The binder covers a patch of EthD, the ethyl tert-butyl ether degradation protein from Variovorax, made up of one face of an alanine-rich helix, the neighboring loops, a leucine on a strand, and residues from both ends of the chain. Much of this surface has short side chains, with polar and charged groups around them. All structures and outcomes here are computed rather than measured, so any effect on binding is a prediction that may be mistaken.

Target sequence: MIKVSVMYPYAAGARFDHAYYRERHMPMMKRLLGAACLYYMVDKGISGRGVGTDPAYIAKCDFVCTSVDAYRAASAQHQEEIRGDIANYTDIQPMVQISEVVVERSEV

Starting binder, an 87-residue minibinder: DLLARRLAKAVPKLFKKLLKQAKKSKRAQRILRLIEKALMDDIRDYARKMKKAGKGGKKKRAKIKRDFLAVFRAVVKGARRLAREHQ

Predicted complex (target, then binder):
């Protein structure tokens, strides 16, 4: 399994609409990815490591997908729709990483 | 659509086999059940798109089928690998 992480760097005063991202954009993404995406997570940044520090990311998501090929086959079909929706919640340029899920422990 | 009907019958049979193959891992079996459900949903969505496109849209129907199969094949390949890794 692989994970596609989309991270929005924190910038003081930058616009990020968490409600739209959580309630509109992410359900749209799950619908568009279909069977390529098993589940997803949406995070709202709280802080960095130190008390009272700014988070590294104001928001991030993770798509847990069956493979890179499945993710790419699904997402390539919808690039314009995906790209066109971003302005509805932010102007922040995201960082994107695709990772292999090497270990996942859900029983602890 | 004939492909959709054929795959809707084949996917449960395949996943019954994959779940047996992955008996050593409850996590792998849970993931395989999620994949099966997601594939069945995609097959239904494919069938709806094909019906909506109608018979007058030969180029549109070919694109719908190609796009569906690209995702379907990649997902099935991933499911087979997961089952083997937990055999």
């Amino acid at each position: 399994m692989i994970k596609v992480s989309v991270m929005y760097p924190y910038a003081a005063g930058a616009r990020f609409d968490h409600a739209y991202y959580r309630e509109r954009h992410m359900p749209m993404m799950k619908r568009l990815l279909g069977a390529a995406c098993l589940y997803y997570m949406v995070d709202k940044g709280i802080s960095g490591r130190g008390v009272g520090t700014d988070p590294a990311y104001i928001a991030k998501c993770d798509f847990v997908c069956t493979s890179v090929d499945a993710y790419r086959a699904a997402s390539a079909q919808h690039q314009e729709e995906i790209r066109g929706d971003i302005a509805n919640y932010t102007d922040i340029q995201p960082m994107v990483q695709i990772s292999e899920v090497v270990v996942e422990r859900s029983e602890v | 659509d004939l492909l959709a009907r054929r795959l809707a019958k084949a996917v449960p049979k395949l996943f019954k086999k994959l779940l047996k193959q992955a008996k050593k891992s409850k996590r792998a079996q849970r993931i395989l059940r999620l994949i099966e459900k997601a594939l069945m949903d995609d097959i239904r969505d494919y069938a709806r798109k094909m019906k909506k496109a109608g018979k007058g849209g030969k180029k549109k129907r070919a694109k719908i089928k190609r796009d569906f199969l690209a995702v379907f094949r990649a997902v099935v390949k991933g499911a087979r690998r997961l089952a083997r890794e937990h055999q």

The binder meets the target with its second and third helices. On helix 2, R27 forms a salt bridge with target E104, I31 rests against target M1, and I35 lies on target L38 and T66. Binder A38 and D42 both reach target A35. On helix 3, D67 meets target Q77, V71 and A74 lie along the target's helix, and V75 touches target A35. Each step mutates the incumbent, meaning the best design so far, and is judged against it.

The first step, G78A on helix 3, is predicted to stabilize the complex. The glycine has no steady contact with the target, whereas the alanine's methyl group reaches target T66. It probably fills a small gap, and alanine also tends to hold a helix better than glycine does. G78A is carried forward.

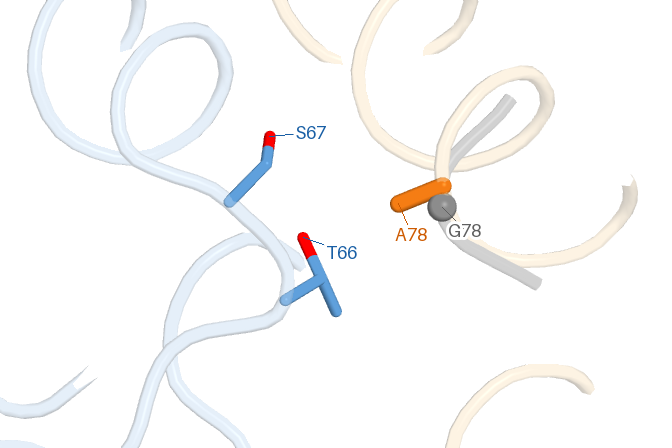
Binder G78A beside target T66 and S67, with the old side chain in gray, the new one in orange and target residues in blue. Each close-up shows one of several predicted models, with close polar atoms joined by dashes; a bond that most other predictions lack is treated as absent in the text.

V75H, one turn back along helix 3, is computed to be strongly unfavorable. The valine sits against target A35, but with histidine the binder can no longer be placed reliably on the target, so there are no new contacts to read. A larger, polar ring plausibly fits badly where a compact hydrocarbon meets an alanine. V75 stays.

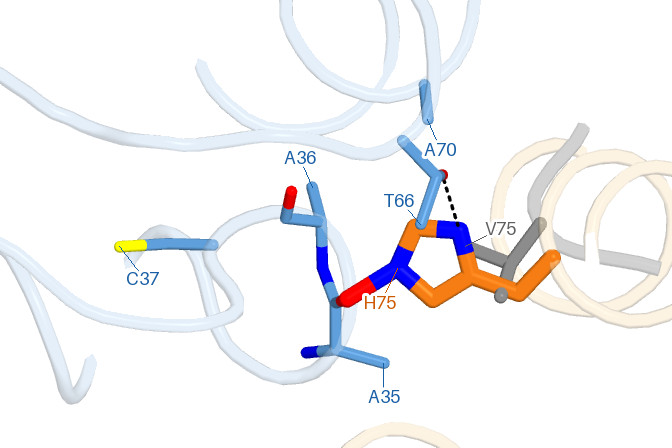
Binder V75H with target A35, A36, C37, T66 and A70.

With A38G and M40Q together on helix 2, the design is predicted to bind better. Binder A38 leans on target A35, which the glycine only grazes, and neither methionine nor glutamine at position 40 has a lasting target contact. The contacts do not explain the gain, and it cannot be assigned to either mutation alone. Both enter the incumbent.

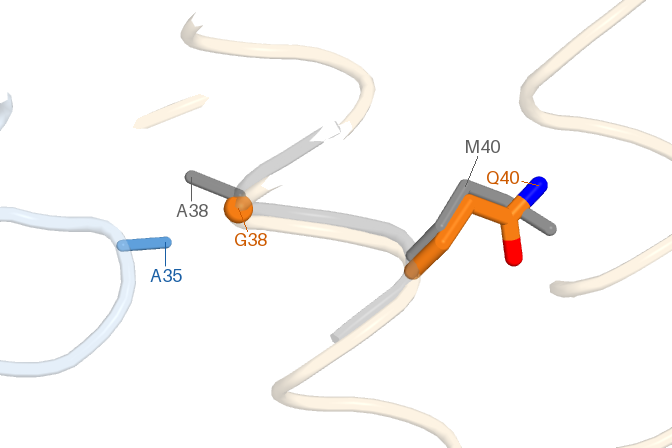
Binder A38G and M40Q, with target A35.

I31V on helix 2 is predicted to be harmless but no help. Valine is one carbon smaller than isoleucine and still lies against target M1, so that extra carbon appears to contribute little. The incumbent keeps isoleucine.

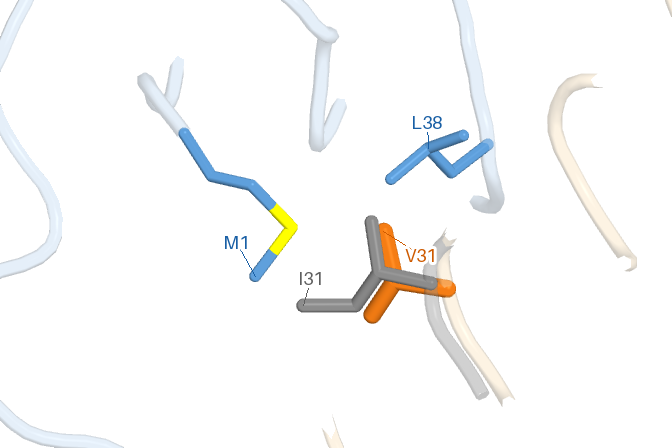
Binder I31V with target M1 and L38.

At the same position, I31K is computed to be favorable. The lysine keeps the contact with target M1, extends to target L38 and forms a salt bridge with target E104, while binder R27 gives up its own bridge to that glutamate. Lysine seems suited to this mixed surface because its hydrocarbon stem can lie along nonpolar side chains while its charged tip reaches the acid. K31 is carried forward.

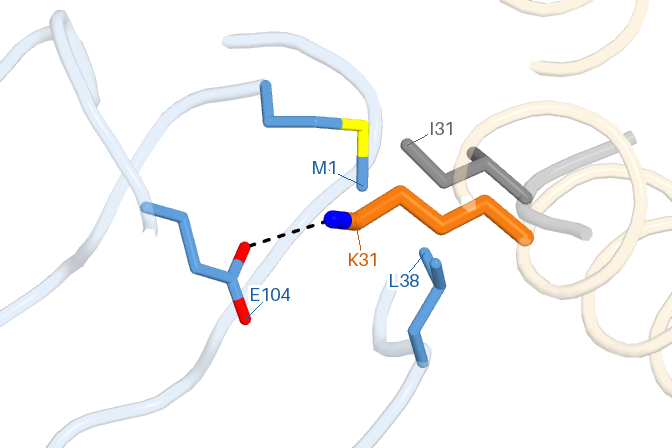
Binder I31K with target M1, L38 and E104.

Lengthening an acidic side chain on helix 3 with D67E leaves predicted binding about the same. Both residues touch target Q77 and share a hydrogen bond with it through the binder's backbone. A bond made by the main chain need not depend on side-chain length, which may explain the tolerance. D67 is retained.

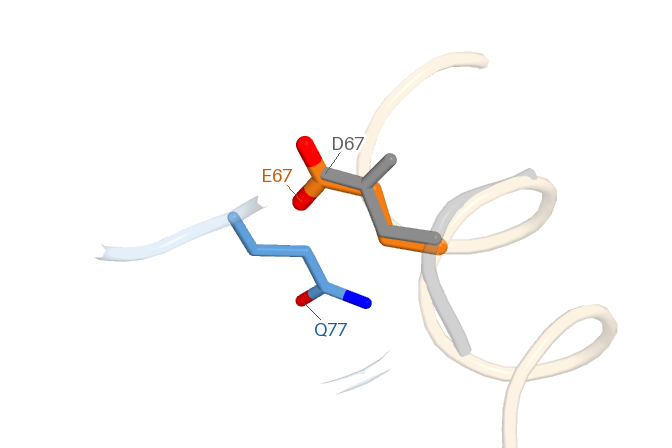
Binder D67E with target Q77.

The pair R80I and E85R, toward the end of helix 3, is computed to be neutral. One removes a positive charge and the other reverses a negative one, but neither position engages the target steadily before or after. They seem to lie too far from the interface to matter, and neither is kept.

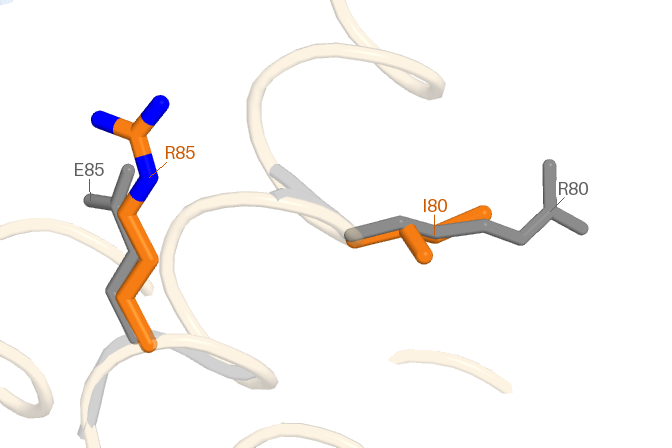
Binder R80I and E85R, with no target residue near enough to be drawn.

G38W, on helix 2, is predicted neither to stabilize nor to destabilize the complex. Where glycine just brushes target A35, tryptophan spreads over target K30, A35 and L38 and donates a hydrogen bond to the backbone of L38. There is evidently room for the ring in the model, yet the added contacts bring no net gain, and they do not reveal why. The incumbent keeps G38.

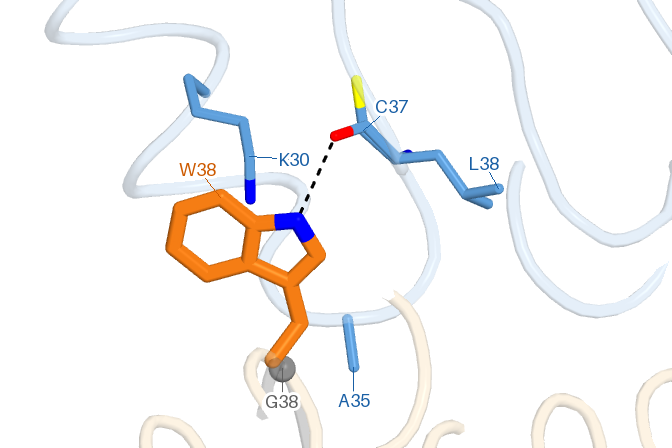
Binder G38W with target K30, A35, C37 and L38.

V75F on helix 3 is predicted to be very harmful. The valine's contact with target A35 gives way to a model with no dependable binding arrangement, as with histidine. Because phenylalanine is nonpolar, polarity alone cannot account for both results. The likelier common cause is that a ring is too bulky for the space beside this target loop, and V75 remains.

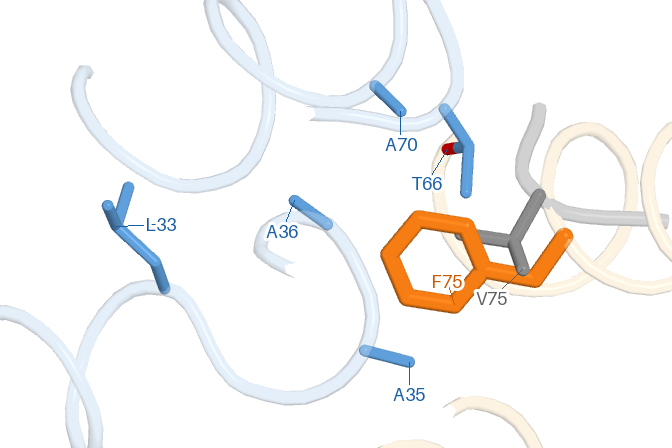
Binder V75F with target L33, A35, A36, T66 and A70.

R27K, early in helix 2, makes no appreciable difference to predicted binding. In the incumbent the arginine hydrogen-bonds to target S106, and the lysine bonds to the backbone of target E104 instead. The target's tail appears to offer alternative partners for a long, basic side chain. R27 stays.

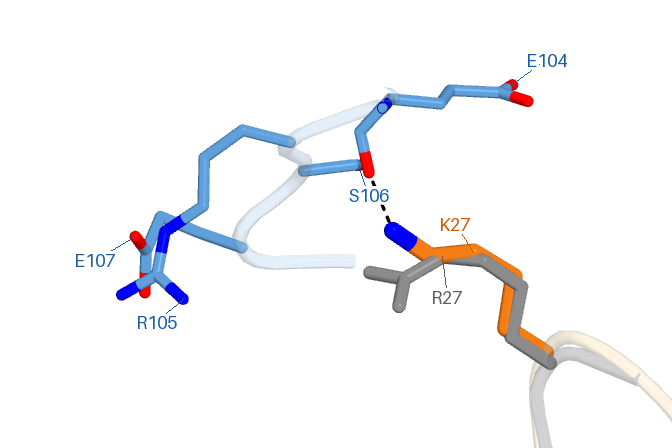
Binder R27K with target E104, R105, S106 and E107.

Combining L39Y on helix 2 with D67N on helix 3 gives a design predicted to bind far worse. Tyrosine touches target A35 as the leucine does, and asparagine preserves both the contact and the backbone hydrogen bond with target Q77. These contacts leave the large loss unexplained. Extra bulk at binder position 39 or the missing charge at 67 could be responsible, but neither mutation is tested alone. Both are dropped.

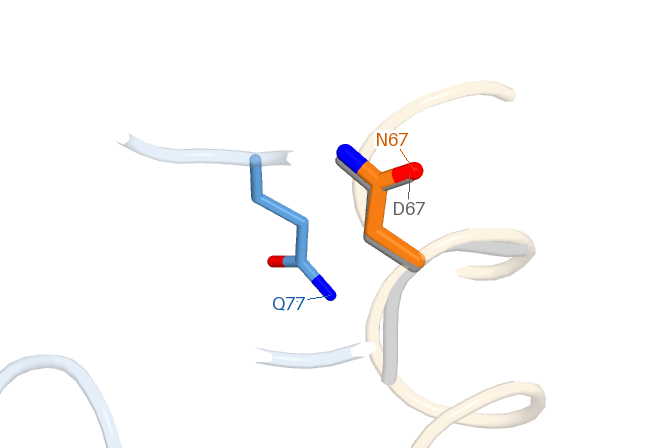
Binder D67N with target Q77.

A74W on helix 3 is computed to have little effect. The tryptophan lies against target D69 and A70, the same partners the alanine has. That so large a residue is tolerated suggests that this position opens toward solvent, where additional bulk neither clashes nor helps. The binder keeps its alanine.

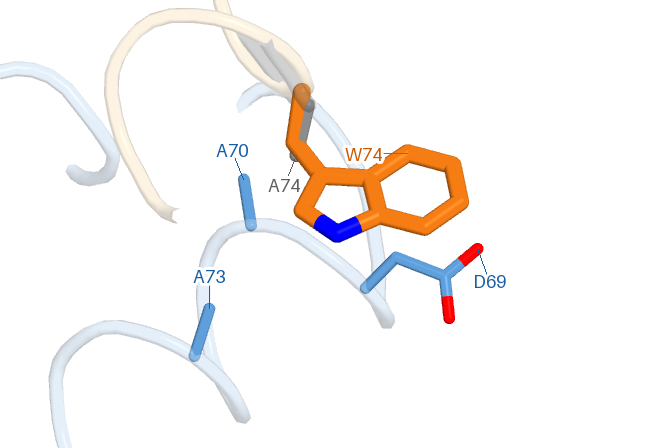
Binder A74W with target D69, A70 and A73.

D42N on helix 2 is predicted to destabilize the complex. The aspartate touches target G34 and A35 and hydrogen-bonds to the backbone of A35. Asparagine keeps that bond and the A35 contact but loses G34. The two side chains are close in shape, so the charge may matter: a carboxylate is generally a stronger acceptor for a backbone NH than a neutral amide is. D42 is retained.

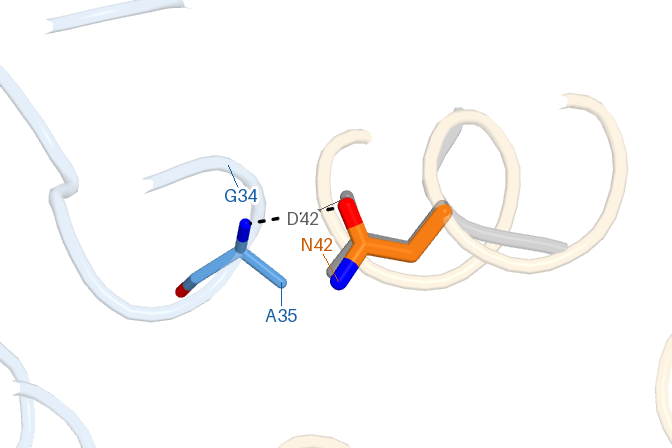
Binder D42N with target G34 and A35.

A nonpolar replacement there, D42M, is also computed to be unfavorable. Methionine still touches target A35 but loses both the hydrogen bond and the G34 contact, and a new contact between binder V75 and target A36 does not make up the difference. Both replacements give up the charge and the reach to G34, which suggests that aspartate fits this loop particularly well. The incumbent is unchanged.

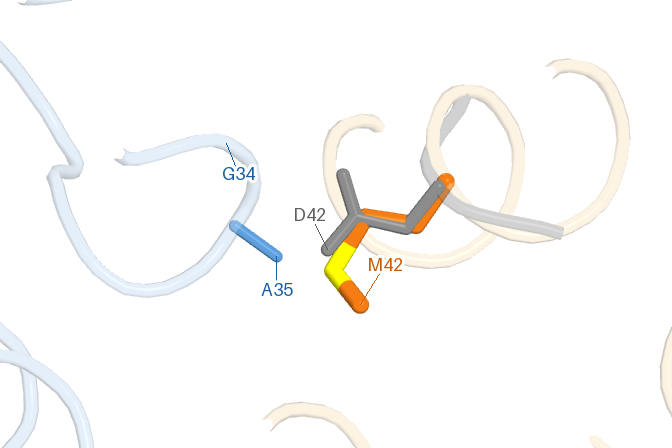
Binder D42M with target G34 and A35.

With G38V on helix 2, the design is predicted to bind worse. Valine makes fuller contact with target A35 than glycine and also reaches target L38, but its neighbors rearrange. Binder K31 leaves target L38 and gains a hydrogen bond to target Y39, while binder L39 comes away from target A35. Size alone is an unlikely cause, since tryptophan is tolerated here. Valine's branching close to the backbone may instead disturb how the helix seats. G38 stays.

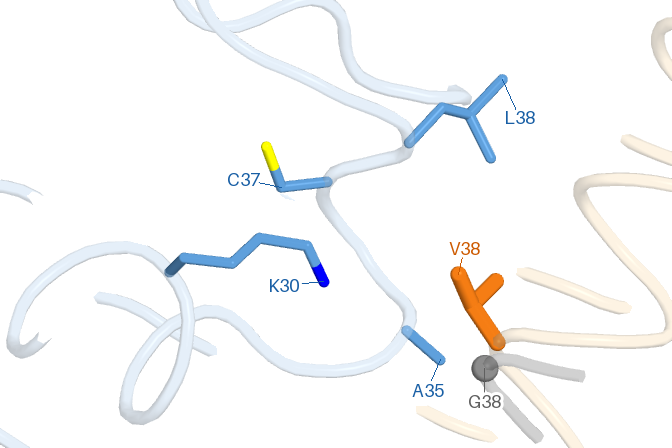
Binder G38V with target K30, A35, C37 and L38.

A74G on helix 3 is predicted to be harmful. The alanine rests on target D69 and A70, while glycine makes only glancing contact with target S67 and A70. Taken with the neutral tryptophan result, this suggests that the position needs at least a methyl group, whether to meet the target or to steady the binder's helix. The mutation is not kept.

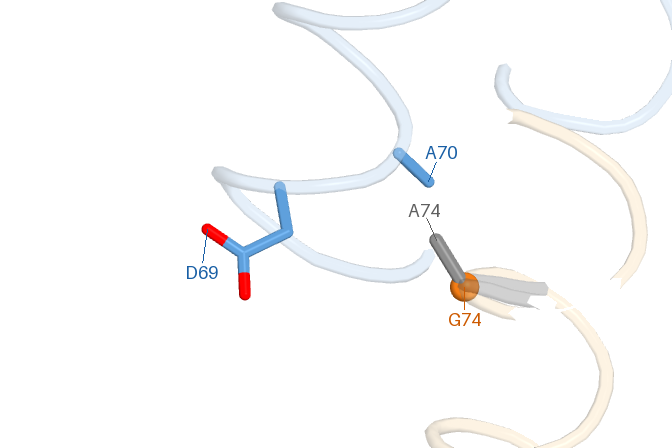
Binder A74G with target D69 and A70.

The best design overall carries G78A, A38G, M40Q and I31K. It is predicted to bind far better than the starting design, and its interface is modelled with confidence.

Final binder: DLLARRLAKAVPKLFKKLLKQAKKSKRAQRKLRLIEKGLQDDIRDYARKMKKAGKGGKKKRAKIKRDFLAVFRAVVKAARRLAREHQ

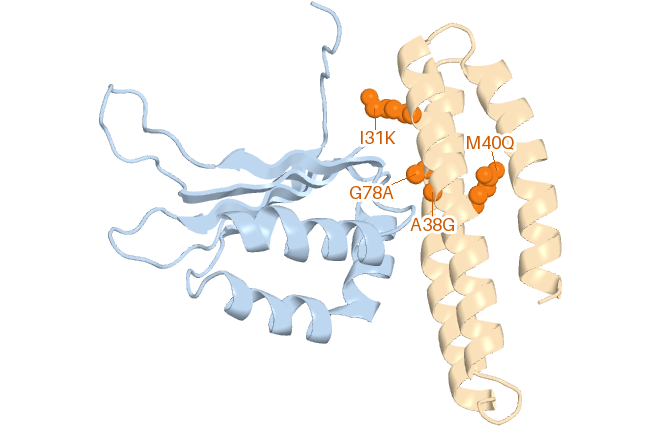
The whole final complex, with the target in pale blue, the binder in pale orange and the side chains that differ from the start as orange spheres.

For this target, the predictions favor compact nonpolar side chains on helix 3: valine at binder position 75 against target A35, alanine at 78 against target T66, and alanine at 74 against target D69 and A70, where tryptophan is tolerated without benefit. Binder I35, L39 and V71 complete the nonpolar contact, though none is varied on its own. On helix 2, the predictions favor aspartate at 42 for the target's G34 and A35 loop, and lysine at 31 to cross target M1 and L38 and pair with E104. Either arginine or lysine serves at binder position 27, and either acid at 67 beside target Q77. Glycine at binder position 38 is favored together with Q40, and tryptophan does about as well.

The changes predicted to weaken binding are a ring at binder position 75 and the L39Y and D67N combination, both severely, along with asparagine or methionine at 42, valine at 38 and glycine at 74. Covering more of this surface does not by itself improve the prediction, which seems to depend more on a close fit and well-placed charges.